The target was SigM, an RNA polymerase sigma factor from Enterobacteriaceae. Its binding site was a mostly helical surface where a hydrophobic patch lay beside charged side chains.

Target sequence: MSKLSEQEIREMLPHLQRFALWLTRNPHAAEDLVQSCLEKAFTRERDLAARESLRSWLFSILYRQFIDGERRKRRYQRILSLFTGDENPVAASTEEMLINDDMLAMFSQLPVEQRALLLLISVEGLSYKEAAESLDIPLGTVMSRLSRARKQLQKWDEGTSSAPALRRLK

Starting nanobody: EVQLVESGGGLVQPGGSLTLSCAASGFIFIIYAMAWYRQAPGKKRELVAAILGTGNTYYMDSVKGRFTISRDNAKNSVYLQMNSLRAEDTAVYYCARHFPFETEPISWGQGTLVTVSS

All structures and binding outcomes described here were computed, and none came from an experiment. Residues are numbered sequentially along each chain, not by an antibody convention.

In the starting model, the binder's first complementarity-determining loop, CDR1, laid three isoleucines across the target's Trp22, Met103, Phe107, Val123 and Leu153. CDR2 met the backbone of target Ser122, and CDR3 formed salt bridges with target Arg150 and Asp157.

## Mutant 1: T103D

Binder Thr103, in CDR3, had no steady contact with the target. With T103D, predicted binding improved over the starting design, and the mutant became the running best. The aspartate found no steady partner either, so the contacts did not explain the gain.

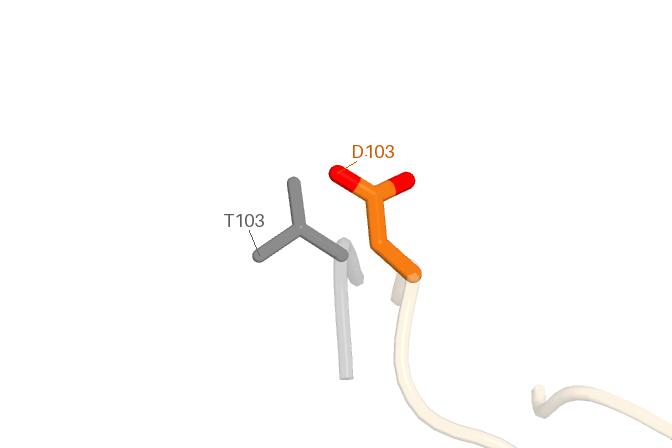
T103D, with the old side chain gray and the new one orange; target residues, blue in close-ups, are too distant to appear here. These views use one predicted model apiece and draw its polar contacts as dashes; a bond that most other predictions lack is treated as absent in the text.

## Mutant 2: F99H

Phe99 of CDR3 rested against target Leu153 and Gln154. In the F99H variant, predicted recognition of the target was far poorer than in the running best. No reliable binding geometry emerged. Histidine is smaller and more polar than phenylalanine, and was probably a poor partner for the leucine.

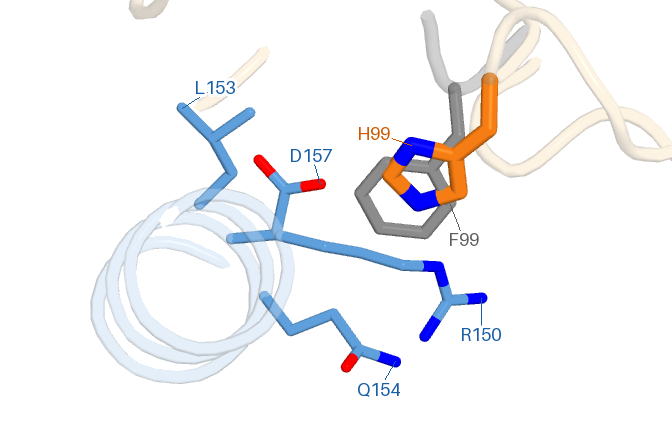
F99H laid onto the earlier design's pose, beside target Arg150, Leu153, Gln154 and Asp157.

## Mutant 3: I31T

Ile31 of CDR1 leaned on target Leu153. The modelled grip of the I31T variant loosened sharply, and its placement became uncertain. Threonine keeps the branched shape of isoleucine but is shorter and carries a hydroxyl, which suggested that nonpolar bulk mattered here.

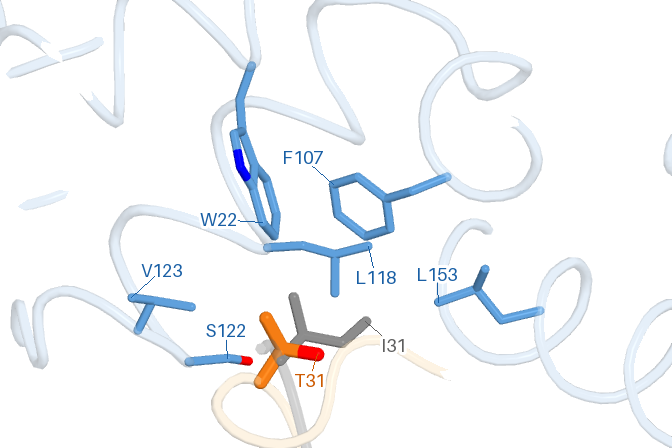
I31T among target Trp22, Phe107, Leu118, Val123 and Leu153.

## Mutant 4: E102Y

E102Y replaced the CDR3 glutamate that formed a salt bridge with target Arg150. Relative to the running best, predicted affinity was greatly lowered. The complex could not be modelled with confidence, but loss of the charge pair was a likely cause, since tyrosine is neutral.

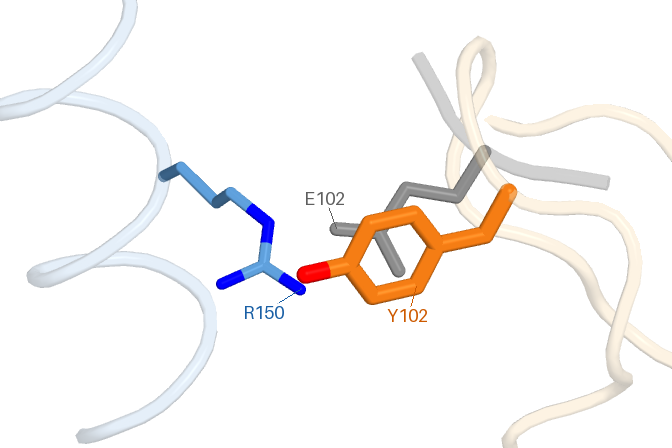
E102Y laid onto the earlier design's pose, beside target Arg150.

## Mutant 5: G53N/F99W

Gly53 of CDR2 grazed target Ser122 and Val123, while binder Phe99 lay against target Leu153 and Gln154. With G53N/F99W, computed binding weakened greatly, leaving no dependable pose. Both mutations added bulk and may have crowded the interface, though their effects could not be separated.

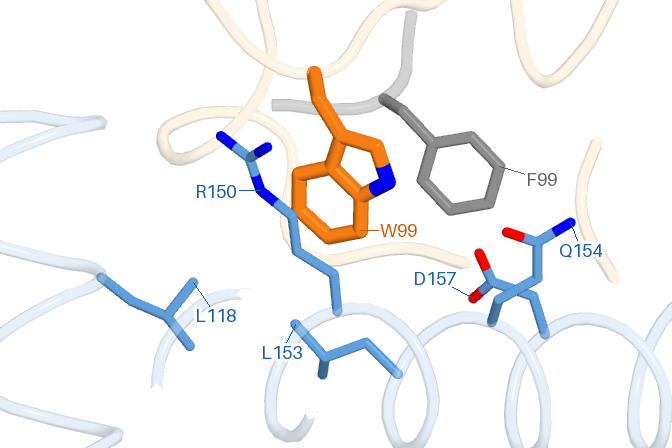
F99W beside target Leu118, Arg150, Leu153 and Gln154.

## Mutant 6: G53K/F99M

G53K/F99M changed the same glycine near target Val123 and the same phenylalanine on target Leu153. Predicted recognition was far poorer, and the binder had no convincing placement. A long, charged lysine may have fitted badly, or flexible methionine may have been a poor substitute for a flat ring.

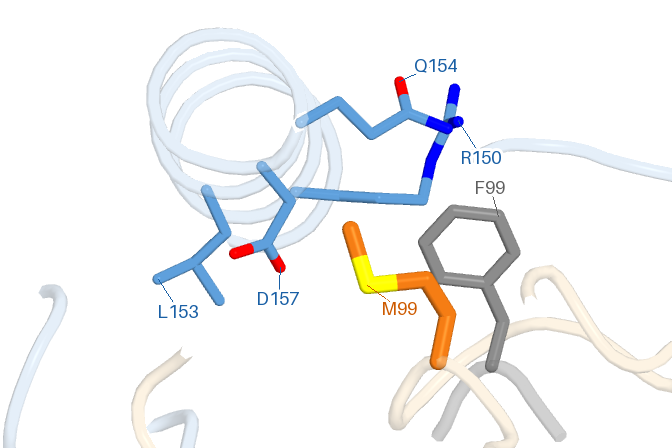
F99M beside target Arg150, Leu153, Gln154 and Asp157.

## Mutant 7: I30Y/G53W

Ile30 of CDR1 sat against target Trp22 and Val123, and binder Gly53 just reached target Ser122 and Val123. The predicted grip of the I30Y/G53W variant loosened greatly.

The binder shifted on the target. Its Trp53 contacted target Trp22, Met103, Phe107, Leu119 and Val123 and hydrogen-bonded to Ser122, while its Tyr30 met target Asp102, Met103 and Met106. Other CDR1 contacts formed, but binder Ile28 lost target Trp22 and Phe107. The tryptophan seemed to compete for a patch that CDR1 already covered, so that new contacts came at the expense of old ones.

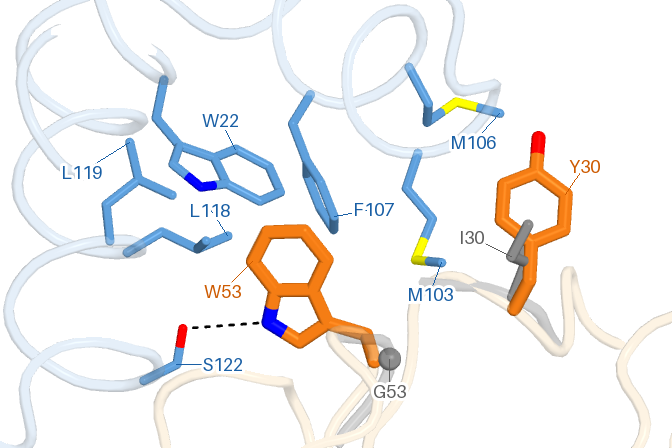
I30Y/G53W, with the old binder laid onto the new pose, near target Trp22, Met103, Met106, Phe107 and Ser122.

## Mutant 8: T54N/F101D/I106L

Thr54 of CDR2 shared a backbone hydrogen bond with target Ser122 and touched Val123. In CDR3, Phe101 lay against target Leu118, Ile121 and Leu146, and Ile106 brushed target Asp157. T54N/F101D/I106L raised predicted affinity relative to the running best, and all three mutations were carried forward with T103D.

Binder Asn54 lay against target Val123 and Glu124 and hydrogen-bonded to their backbones. Binder Asp101 formed a hydrogen bond with target Tyr128 and a salt bridge with Arg150. The new leucine only skimmed target Gln154, and binder Phe99 lost its contact with target Leu153. The added polar bonds plausibly outweighed the lost hydrophobic packing, but no single mutation could be credited.

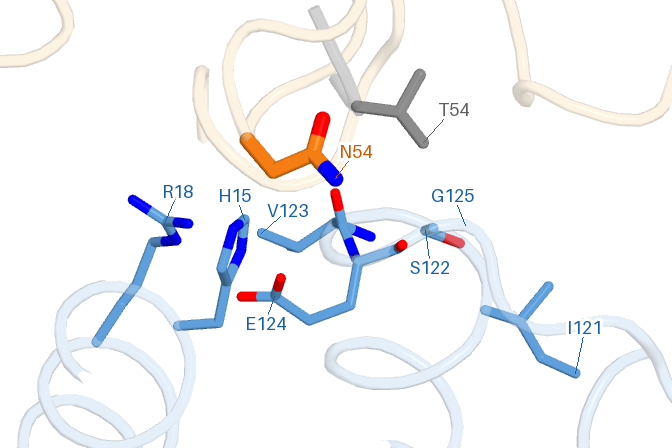
T54N near target Arg18, Ser122, Val123 and Glu124.

## Mutant 9: F99D

Binder Phe99 now rested on target Arg150 and Gln154. With F99D, predicted binding weakened severely, and no trustworthy pose remained. Despite the nearby arginine, a carboxylate apparently could not replace the ring's broad nonpolar surface, a reading consistent with F99H.

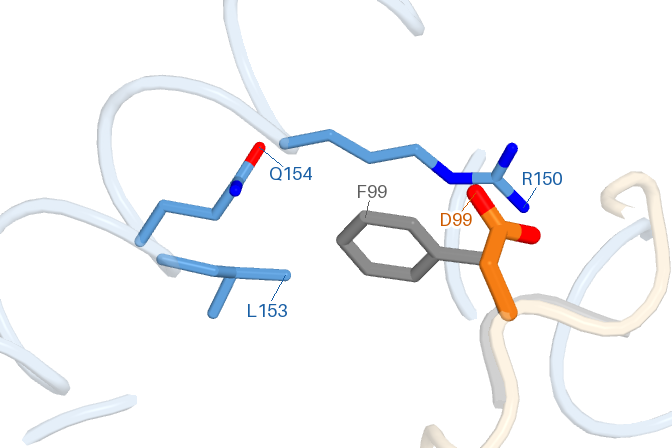
F99D laid onto the earlier design's pose, beside target Arg150, Leu153 and Gln154.

## Mutant 10: L52I/P100V

Leu52 of CDR2 made glancing contact with target Val123 and Gly125, and Pro100 of CDR3 sat against target Ser122. In the L52I/P100V variant, predicted recognition was better, and both mutations joined the running best.

Binder Ile52 remained peripheral. Binder Val100 kept the serine contact and gained a backbone hydrogen bond to target Arg150, while the neighbouring Phe99 regained target Leu153. Removing the proline's constraint may have let CDR3 settle more closely, although neither mutation was tested alone.

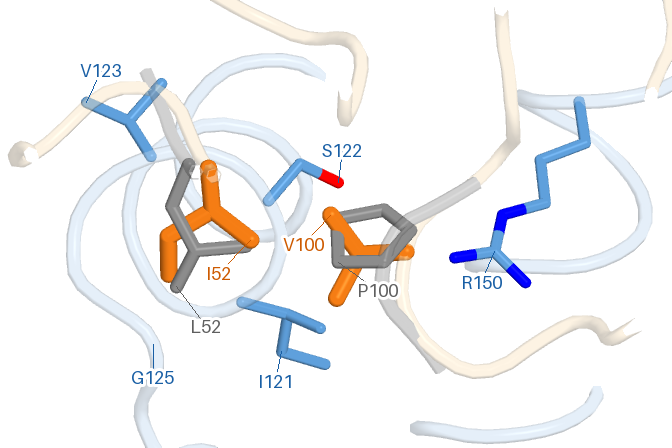
L52I/P100V near target Ile121, Ser122, Val123, Gly125 and Arg150.

## Mutant 11: F27Y/G53L/V100L

Phe27 of CDR1 lightly touched target Met103 and Asp157. Binder Gly53 bordered target Ser122 and Val123, and binder Val100 engaged target Ser122 and Arg150. The computed grip of the F27Y/G53L/V100L variant loosened drastically. All three residues grew, so crowding was plausible, but there was no reliable structure to show where.

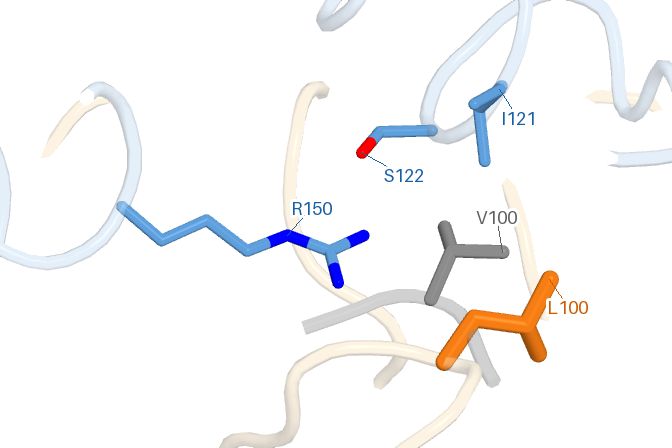
V100L beside target Ile121, Ser122 and Arg150.

## Mutant 12: F27L

F27L removed the CDR1 ring that grazed target Met103 and Asp157. Relative to the running best, predicted affinity was much lowered.

Binder Leu27 reached target Met106 and Trp156, and both its backbone and binder Tyr32 hydrogen-bonded to target Asp157. However, the binder lost the contacts of Ile28 with target Trp22 and of Phe99 with target Leu153, along with the bond from Val100 to target Arg150. The phenylalanine may have supported the loops in their binding arrangement while touching little of the target itself.

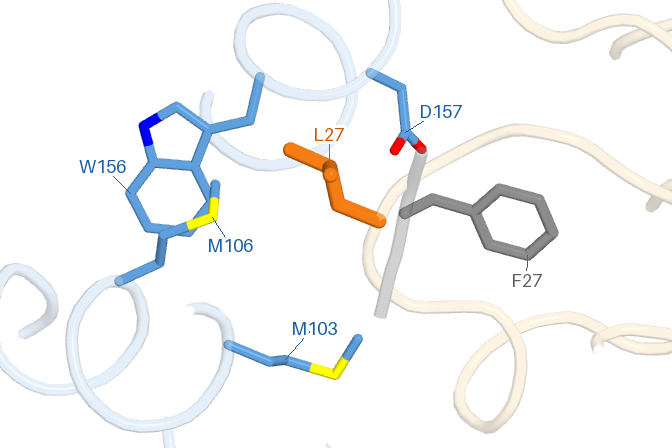
F27L near target Met103, Met106, Trp156 and Asp157.

## Mutant 13: N54H

Binder Asn54 lay against target Val123 and Glu124, bonded to the backbone of each. With N54H, predicted binding weakened. The histidine instead touched and hydrogen-bonded to target Arg18, and binder Ile31 lost target Val123. A bond to a flexible side chain was probably poor compensation for the bonds to the backbone.

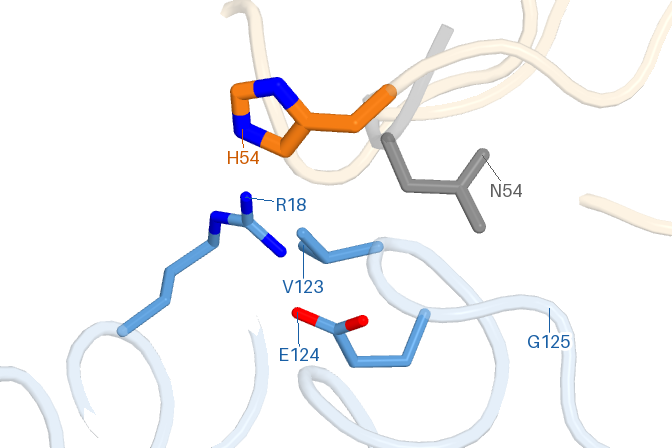
N54H beside target Arg18, Val123, Glu124 and Gly125.

## Mutant 14: I31T

In the running best, binder Ile31 now touched both Val123 and Leu153 of the target. In this I31T variant, modelled recognition was far poorer, again without a credible pose. The intervening gains in CDR2 and CDR3 had apparently not relieved the need for a hydrophobic side chain here.

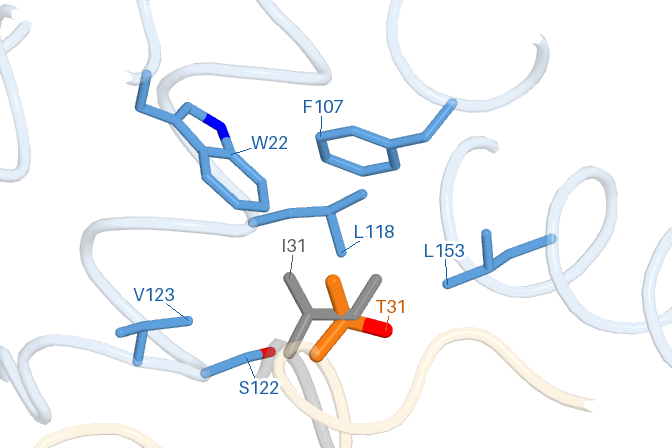
I31T near target Trp22, Phe107, Ser122, Val123 and Leu153.

## Mutant 15: I28W/I30W/Y32K

Within CDR1, Ile28 covered target Trp22, Met103 and Phe107, Ile30 met target Trp22 and Val123, and Tyr32 brushed target Leu153 and Asp157. The predicted grip of the I28W/I30W/Y32K variant loosened greatly, and its position was unresolved. Two tryptophans may have overfilled the patch, or the lysine may have disturbed its edge.

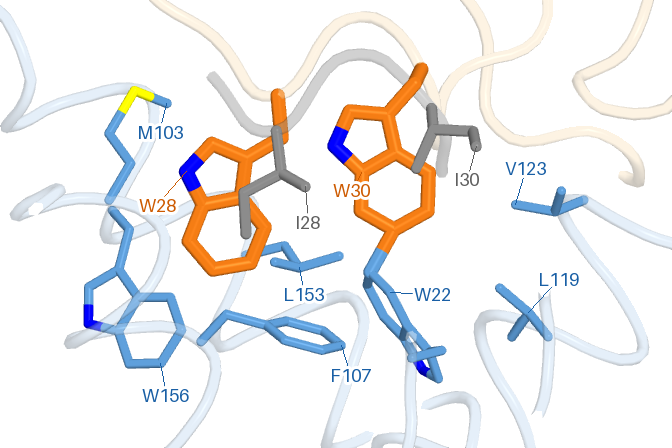
I28W/I30W among target Trp22, Met103, Phe107, Val123 and Trp156.

## The resulting design

The best design overall was mutant 10, which carried L52I/T54N/P100V/F101D/T103D/I106L. It was predicted to bind far better than the starting nanobody, and its interface was modelled with confidence.

Final sequence: EVQLVESGGGLVQPGGSLTLSCAASGFIFIIYAMAWYRQAPGKKRELVAAIIGNGNTYYMDSVKGRFTISRDNAKNSVYLQMNSLRAEDTAVYYCARHFVDEDEPLSWGQGTLVTVSS

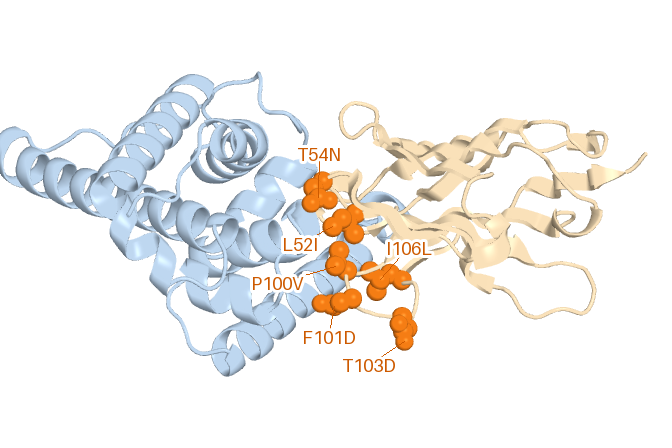
The final complex, with the target pale blue, the binder pale orange and side chains that differ from the start shown as orange spheres.

The predictions favored a binder with compact hydrophobic side chains on the target's nonpolar patch. Isoleucines at binder positions 28, 30 and 31 filled this role, with Phe99 against target Leu153 and Phe27 probably supporting the loops. Around that core, the favored design matched the target's polar groups. Its Asn54 bonded to the backbone of target Val123 and Glu124, its Arg97 paired with target Asp157, and its Asp101, Glu102 and Val100 backbone converged on target Arg150. Aspartate was also preferred at binder position 103, for no evident structural reason.

The predictions disfavored polar replacements at binder positions 31 and 99, tyrosine in place of the acid at 102, leucine at 27 and histidine at 54. Every mutant that enlarged binder Gly53 or put aromatic residues at 28 or 30 also fared badly, although those changes were only ever tested alongside others.